Researcher: A tryptophan stands out at this site, on a target loop beside the nanobody's CDR3. The target is the probable polysaccharide deacetylase PdaA, from Bacillota.

Target sequence: MKKVILVIFCTAILMSGCSSNTADTVSNDVQQVNVSYDQMNNEGIGWGFVRKKGAPPEIPNSQKEVLRKYDCYYIDENAPKTLYLTFDEGYENGYTSKILDVLEQTSTPAAFFVTGPYLENQQELVQRMIDGGHIVGNHTVNHPNLPKQSVETEQKELSDLNKMCEEMYGVSMKYMRPPEGEYSERVLAVAKDMGYRTILWSFAYKDWDINMQQGADYAFNQVTPYLHDGAVLLLHAVSSDNANALEDIINYAKNEGYTFKSLDELQ

Starting nanobody: EVQLVESGGGLVQPGGSLTLSCAASGFTGLIFAMAWYRQAPGKKRELVAYIFADLETNYMKSVKGRFTISRDNAKNSVYLQMNSLRAEDTAVYYCAAESTGGRYDYWGQGTLVTVSS

Co-folded model of the target and the binder:
Amino acid sequence: MKKVILVIFCTAILMSGCSSNTADTVSNDVQQVNVSYDQMNNEGIGWGFVRKKGAPPEIPNSQKEVLRKYDCYYIDENAPKTLYLTFDEGYENGYTSKILDVLEQTSTPAAFFVTGPYLENQQELVQRMIDGGHIVGNHTVNHPNLPKQSVETEQKELSDLNKMCEEMYGVSMKYMRPPEGEYSERVLAVAKDMGYRTILWSFAYKDWDINMQQGADYAFNQVTPYLHDGAVLLLHAVSSDNANALEDIINYAKNEGYTFKSLDELQ
Amino acid sequence: EVQLVESGGGLVQPGGSLTLSCAASGFTGLIFAMAWYRQAPGKKRELVAYIFADLETNYMKSVKGRFTISRDNAKNSVYLQMNSLRAEDTAVYYCAAESTGGRYDYWGQGTLVTVSS
Repeated sequence: MKKVILVIFCTAILMSGCSSNTADTVSNDVQQVNVSYDQMNNEGIGWGFVRKKGAPPEIPNSQKEVLRKYDCYYIDENAPKTLYLTFDEGYENGYTSKILDVLEQTSTPAAFFVTGPYLENQQELVQRMIDGGHIVGNHTVNHPNLPKQSVETEQKELSDLNKMCEEMYGVSMKYMRPPEGEYSERVLAVAKDMGYRTILWSFAYKDWDINMQQGADYAFNQVTPYLHDGAVLLLHAVSSDNANALEDIINYAKNEGYTFKSLDELQ
Repeated sequence: EVQLVESGGGLVQPGGSLTLSCAASGFTGLIFAMAWYRQAPGKKRELVAYIFADLETNYMKSVKGRFTISRDNAKNSVYLQMNSLRAEDTAVYYCAAESTGGRYDYWGQGTLVTVSS
């Protein structure tokens, strides 16, 4: 980006503006970075695993090594009886307020991975997430399939959402989650270089289709057999099943000796 | 390039049986869930059954006990054994594959099953 310091301060503050110029140097640095990423493995990988009741999924060591190299986490491997509750938020379906009520009533921290429209259109709910001590994570502005995008587009998707979050709510995003759980080595490298910890998951079920909701008992029975040490749980907040089952799921987990922790404690 | 290819559709008598197959190619990594959907003329596409990589299954009520979904994770293939077929099972059947991100990213072209006297 060419730096142009042009600030309109009606408050009598003028910024110093910039443009560098060492423009040739800036252009070369940007060009060299893009060339380096363009030579990285960009084969798209859909994040998936065989779930195990009461135990972590088995992930090949080679895949774990790639994730670790780029600060990408799907589980906390050294966290006995610990759960990390996460939600993906593409749009509001009327249940996030109830989810937040349950989290408050049960003193349960969570992370919410949101898109640009959610940040812009659901300001009261996003403020509640922040005020409640929950993490607001970066799910990109437009939810594109990241391996299918250029490096520049991925960078823009992540940086624009973080900028929106900072300007609207005063909070910087430290976590990202790739749309659709699809990544490549290049996608992870870009996110790490931008300062993100990338969060996948060690449990999910088919909860996002609003035409497939079957009741709170369904969600309860889909989630609770698969709890495991250090689990990162992916749920979708658009699900009425999840919203209606969440308190029972949390209480069940606590009765089984689990503690819910913030992603800020994930190692 | 990801592709899903269904096979095994055809004409069958009421009470008969048919096995549908779907082979997925071009995926890197394990497909988290695979599903069969169907769409009768003039109707919405509806889920018939799905199966996770851990082989846990779910079925729509009207096919439970008659249909069996199975998968071979090594081949990224999913199968639908359809028994005790009824006229209302007539539809185009679609295979779908889902990453763990919760959306069906990929669909086959469909295979026609006709149940007729």

Modeller: That tryptophan is W208, numbering sequentially along each chain, with no antibody scheme. All structures here are computed, and every effect on binding is judged from a predicted interface, not measured. Each design is compared with its parent, the best so far.

Researcher: The binder's E56, in CDR2, forms a salt bridge with target K53. What does E56L do?

Modeller: The predicted effect is negative. The design has no reliable placement on the target, plausibly because leucine cannot pair with the lysine's charge.

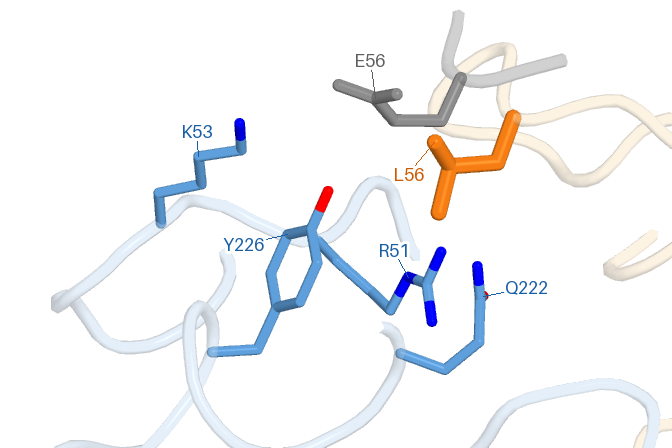
E56L near target R51, K53 and Y226, with the old side chain gray, the new one orange and target residues blue. Only one of the repeated predictions is pictured each time, with dashes for its possible hydrogen bonds; a bond that most other predictions lack is treated as absent in the text.

Researcher: F52 in CDR2 lies against target R51 and Y205, while G101 in CDR3 grazes target W201 and H236. What about F52W with G101T?

Modeller: The pair is predicted to be damaging, and its binding geometry is uncertain. Both mutations add bulk, so either could crowd the interface.

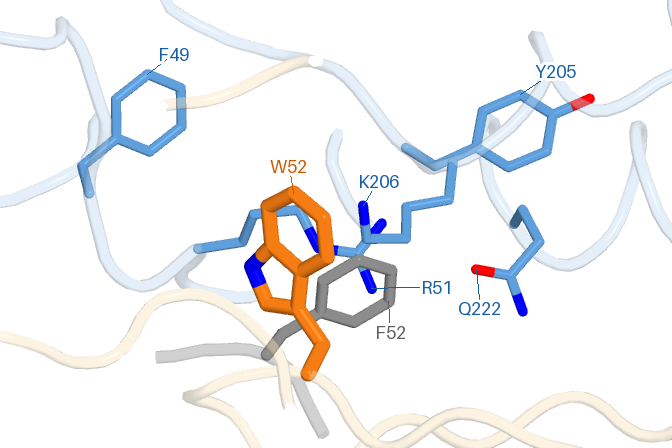
F52W beside target R51, Y205 and K206.

Researcher: And Y50N? This CDR2 tyrosine rests against target K206 and hydrogen-bonds to target Y218.

Modeller: Its predicted effect is negative, with no trustworthy contacts to inspect. Asparagine is probably too short to replace the ring along the lysine.

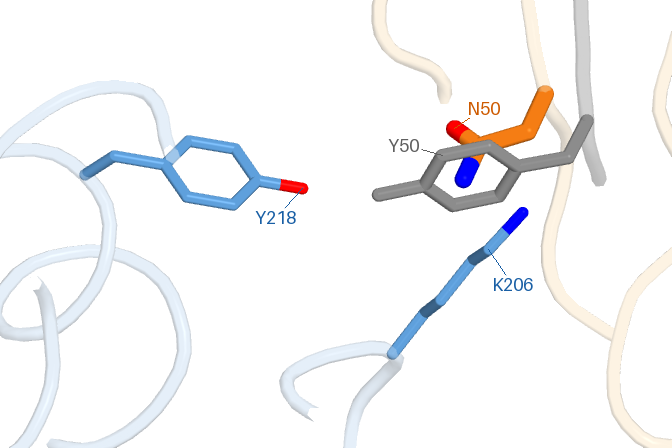
Y50N with target K206 and Y218.

Researcher: F32 in CDR1 sits among target F49, R51 and A204, and A53 in CDR2 meets target V50. How do F32I and A53S fare together?

Modeller: They are predicted to be damaging, leaving the complex poorly defined. Losing the ring or putting a hydroxyl beside valine could each weaken nonpolar packing.

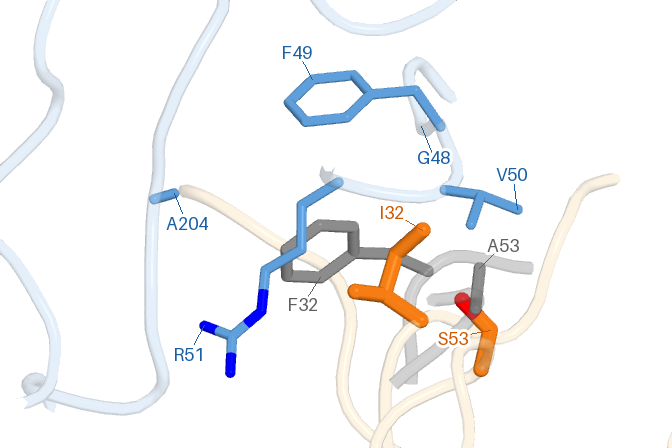
F32I and A53S near target F49, V50, R51 and A204.

Researcher: What if F52N alone replaces the ring facing target R51 and Y205?

Modeller: The predicted effect is negative. No dependable arrangement emerges, which suggests that those broad target side chains need an aromatic partner.

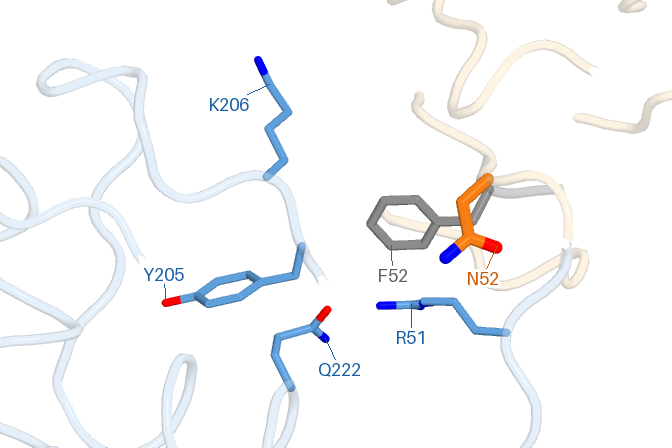
An overlay of F52N beside target R51 and Y205.

Researcher: What about G101H, where glycine only brushes target W201 and H236?

Modeller: Histidine is predicted to be damaging. Its position is unresolved, but the site may lack room for a ring, or CDR3 may need glycine's flexibility.

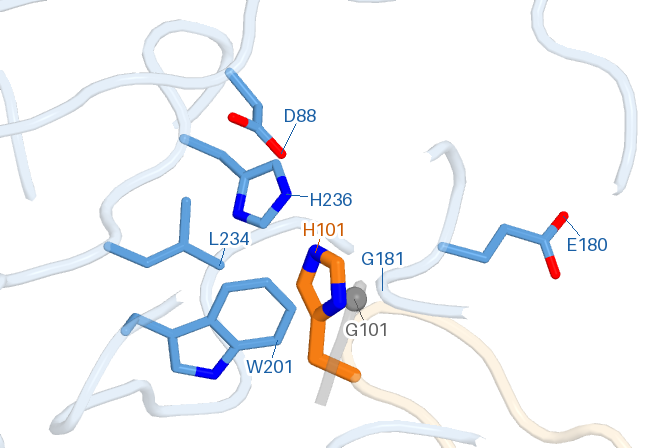
G101H among target D88, W201 and H236.

Researcher: Suppose Y50E replaces the tyrosine touching target K206 and Y218, and G101R the glycine near target W201 and H236?

Modeller: Their joint predicted effect is negative, with no convincing fit. Glutamate could attract the lysine in principle, but the lost ring or the bulky arginine may outweigh that.

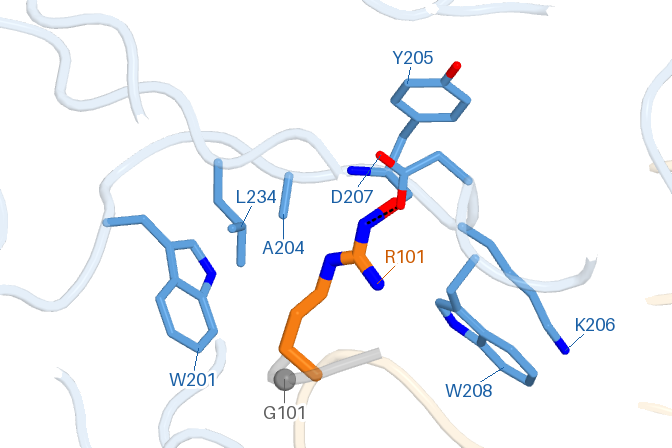
G101R near target W201, Y205 and W208.

Researcher: The parent is still the starting nanobody, whose G102 in CDR3 hydrogen-bonds through its backbone to target W208. What does G102D do?

Modeller: It is predicted to be advantageous, and this design becomes the parent. The aspartate contacts target E180 and hydrogen-bonds to its backbone and to target H236. The binder's T100 also trades a hydrogen bond to the backbone of target W47 for one to that of E180. These contacts seem to outweigh the nearby like charge of target D88.

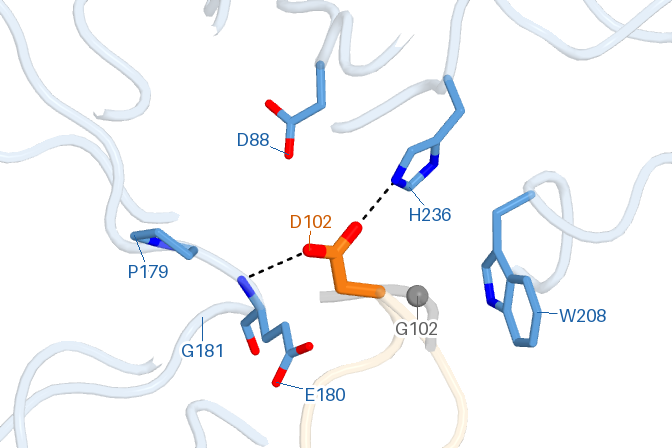
G102D with target D88, E180, W208 and H236.

Researcher: In this parent, G101 lightly touches target A204, Y205, W208 and H236. How does G101Y fare?

Modeller: The predicted effect is strongly negative, and the binder cannot be placed with confidence. As with histidine, a ring probably overfills the space.

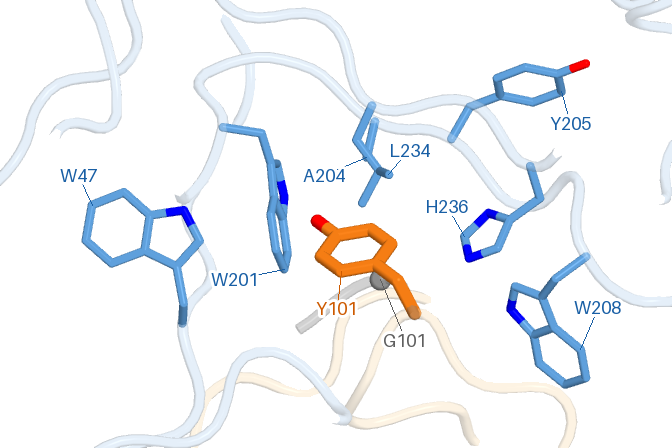
G101Y among target A204, Y205, W208 and H236.

Researcher: In CDR1, L30 contacts target F49 and V50, and F32 contacts target G48, F49, R51 and A204. What about L30R with F32R?

Modeller: Together they are predicted to be severely damaging. The geometry is unreliable, but positive charges seem ill suited to a largely nonpolar patch bordered by an arginine. Neither mutation can be blamed alone.

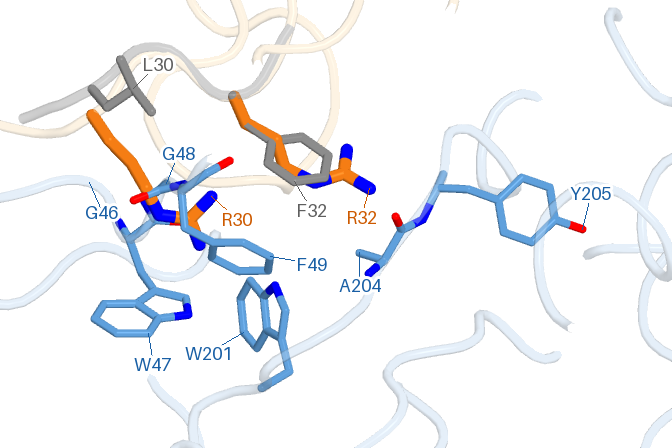
An overlay of L30R and F32R near target G48, F49 and A204.

Researcher: And L30I alone, at that contact with target F49 and V50?

Modeller: The predicted effect is positive, so L30I joins G102D in the parent. Isoleucine touches the same target residues, and the contacts do not explain the gain.

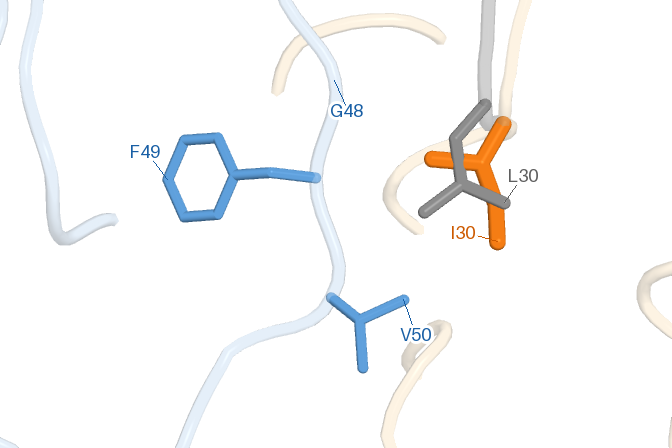
L30I beside target G48, F49 and V50.

Researcher: F32Y adds a hydroxyl to the ring lying against target F49, R51 and A204. What follows?

Modeller: It is predicted to be highly damaging, with no credible binding arrangement. The ring may occupy a snug spot where a hydroxyl finds neither room nor a partner.

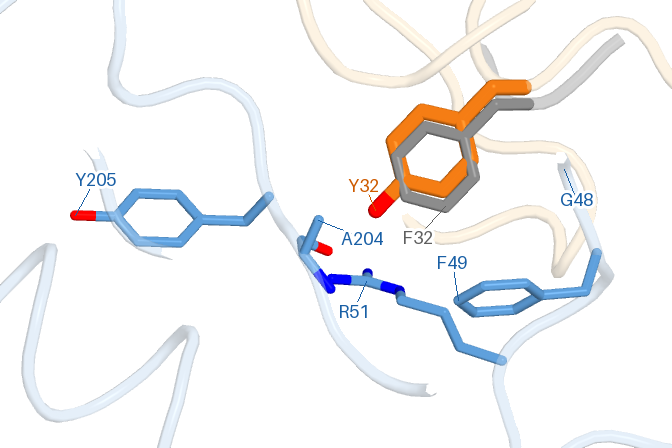
F32Y among target F49, R51 and A204.

Researcher: G101 skims target A204, Y205, W208, L234 and H236, and R103, also in CDR3, leans on target W208. What about G101S with R103D?

Modeller: The predicted effect is negative. Serine contacts and hydrogen-bonds to target W201, but the new aspartate hardly reaches W208. The binder's D102 loses its packing with target W201 and L234, and its D105 loses packing with W208. Those losses probably outweigh the new bond, though either mutation could be responsible.

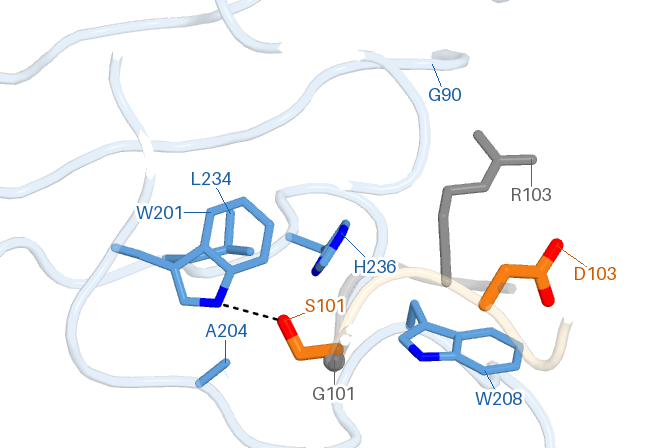
G101S and R103D near target W201, W208 and L234.

Researcher: How about F52Y, at the ring that meets target R51 and Y205?

Modeller: Tyrosine is predicted to be advantageous and is carried forward. It keeps that packing and adds a hydrogen bond to the backbone of target K206, although binder N58 loses packing with target Y218. The likely benefit is a satisfied hydroxyl on a ring that already fits.

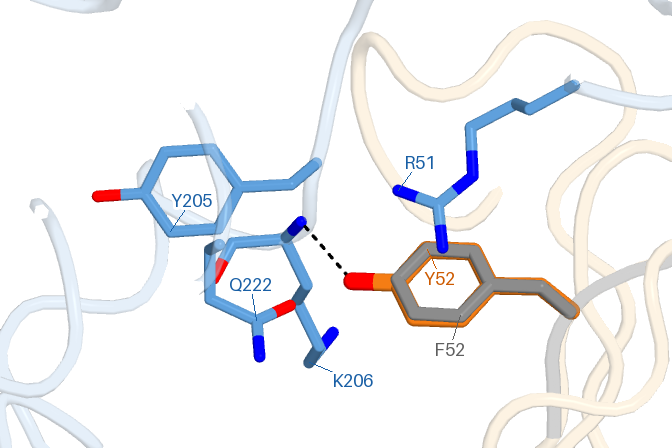
F52Y with target R51, Y205 and K206.

Researcher: In CDR3, S99 grazes target G46, W47 and G48, while Y104 has no consistent target contact. What do S99Q and Y104L do?

Modeller: Their predicted effect is positive, and both enter the parent. Glutamine settles against target G46, and leucine against target E180 and E182, perhaps along their nonpolar stems. The added packing probably helps, but the credit cannot be divided.

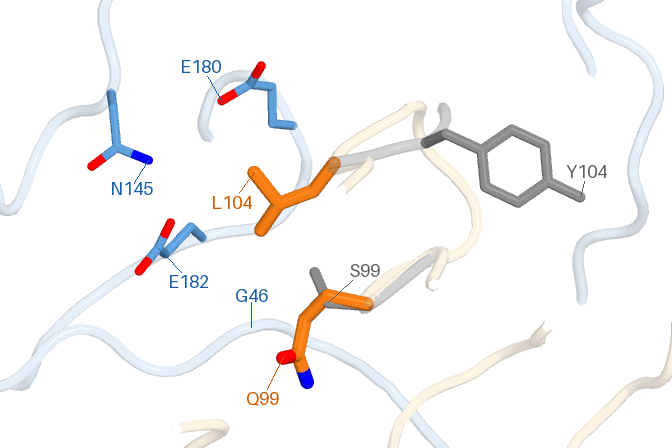
An overlay of S99Q and Y104L near target G46, E180 and E182.

Researcher: The binder's D102 now touches target E180, W201 and L234 and hydrogen-bonds to target H236, still close to target D88. What about D102T?

Modeller: It is predicted to be tolerated, with about the same standing, so the parent keeps aspartate. Threonine retains only the W201 contact. Binder R103 leaves target W208 for a salt bridge with target E180, the backbone of binder G101 hydrogen-bonds to W208, and binder L104 loses its packing. Gains and losses seem to cancel, implying that a negative charge is not essential here.

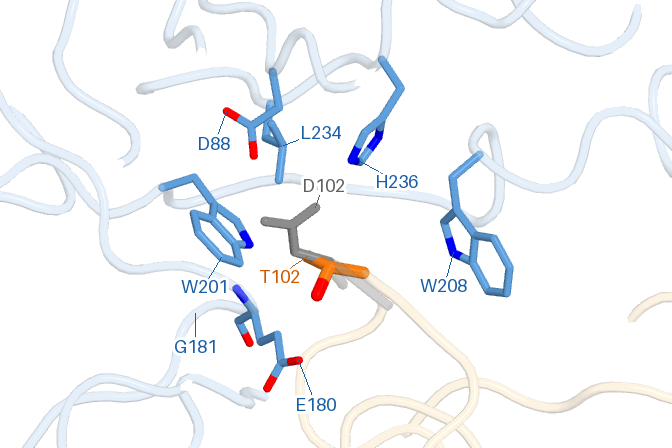
D102T among target D88, E180, W201 and H236.

Researcher: Which design ranks highest overall?

Modeller: The one carrying L30I, F52Y, S99Q, G102D and Y104L. Relative to the start, their predicted effect is strongly positive, and the interface is modelled with confidence.

Its sequence: EVQLVESGGGLVQPGGSLTLSCAASGFTGIIFAMAWYRQAPGKKRELVAYIYADLETNYMKSVKGRFTISRDNAKNSVYLQMNSLRAEDTAVYYCAAEQTGDRLDYWGQGTLVTVSS

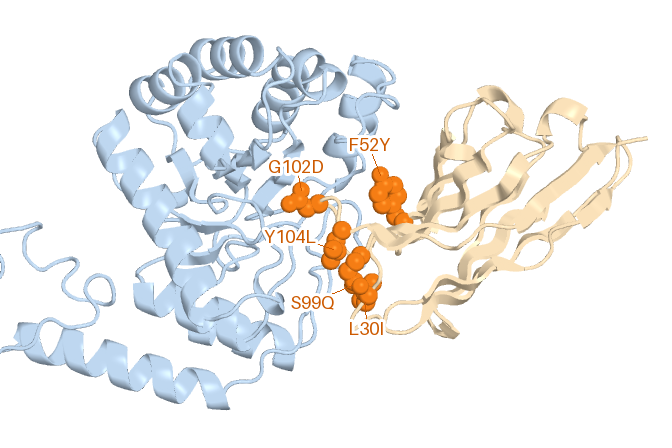
The whole final complex, with the target pale blue, the binder pale orange and side chains that differ from the start as orange spheres.

Researcher: What does this target want from a binder?

Modeller: In CDR1, the predictions favor nonpolar side chains around target F49: isoleucine at 30 and phenylalanine at 32, where even an added hydroxyl is costly. In CDR2, they favor tyrosine at 50 against target K206, tyrosine at 52 against target R51 and Y205, and glutamate at 56 opposite target K53. Binder D54 also pairs with R51, though no mutation tests it.

In CDR3, they favor glycine at 101, followed by a small polar residue, aspartate or threonine, against target W201. Glutamine at 99 and leucine at 104 are favored as a pair, and arginine at 103 can reach either target W208 or E180.

The predictions argue against bulk at binder position 101, removing the rings at 50 or 52, and giving up the salt bridge at 56. Arginines at 30 and 32 and aspartate at 103 also look unfavorable, though that evidence comes only from paired mutations.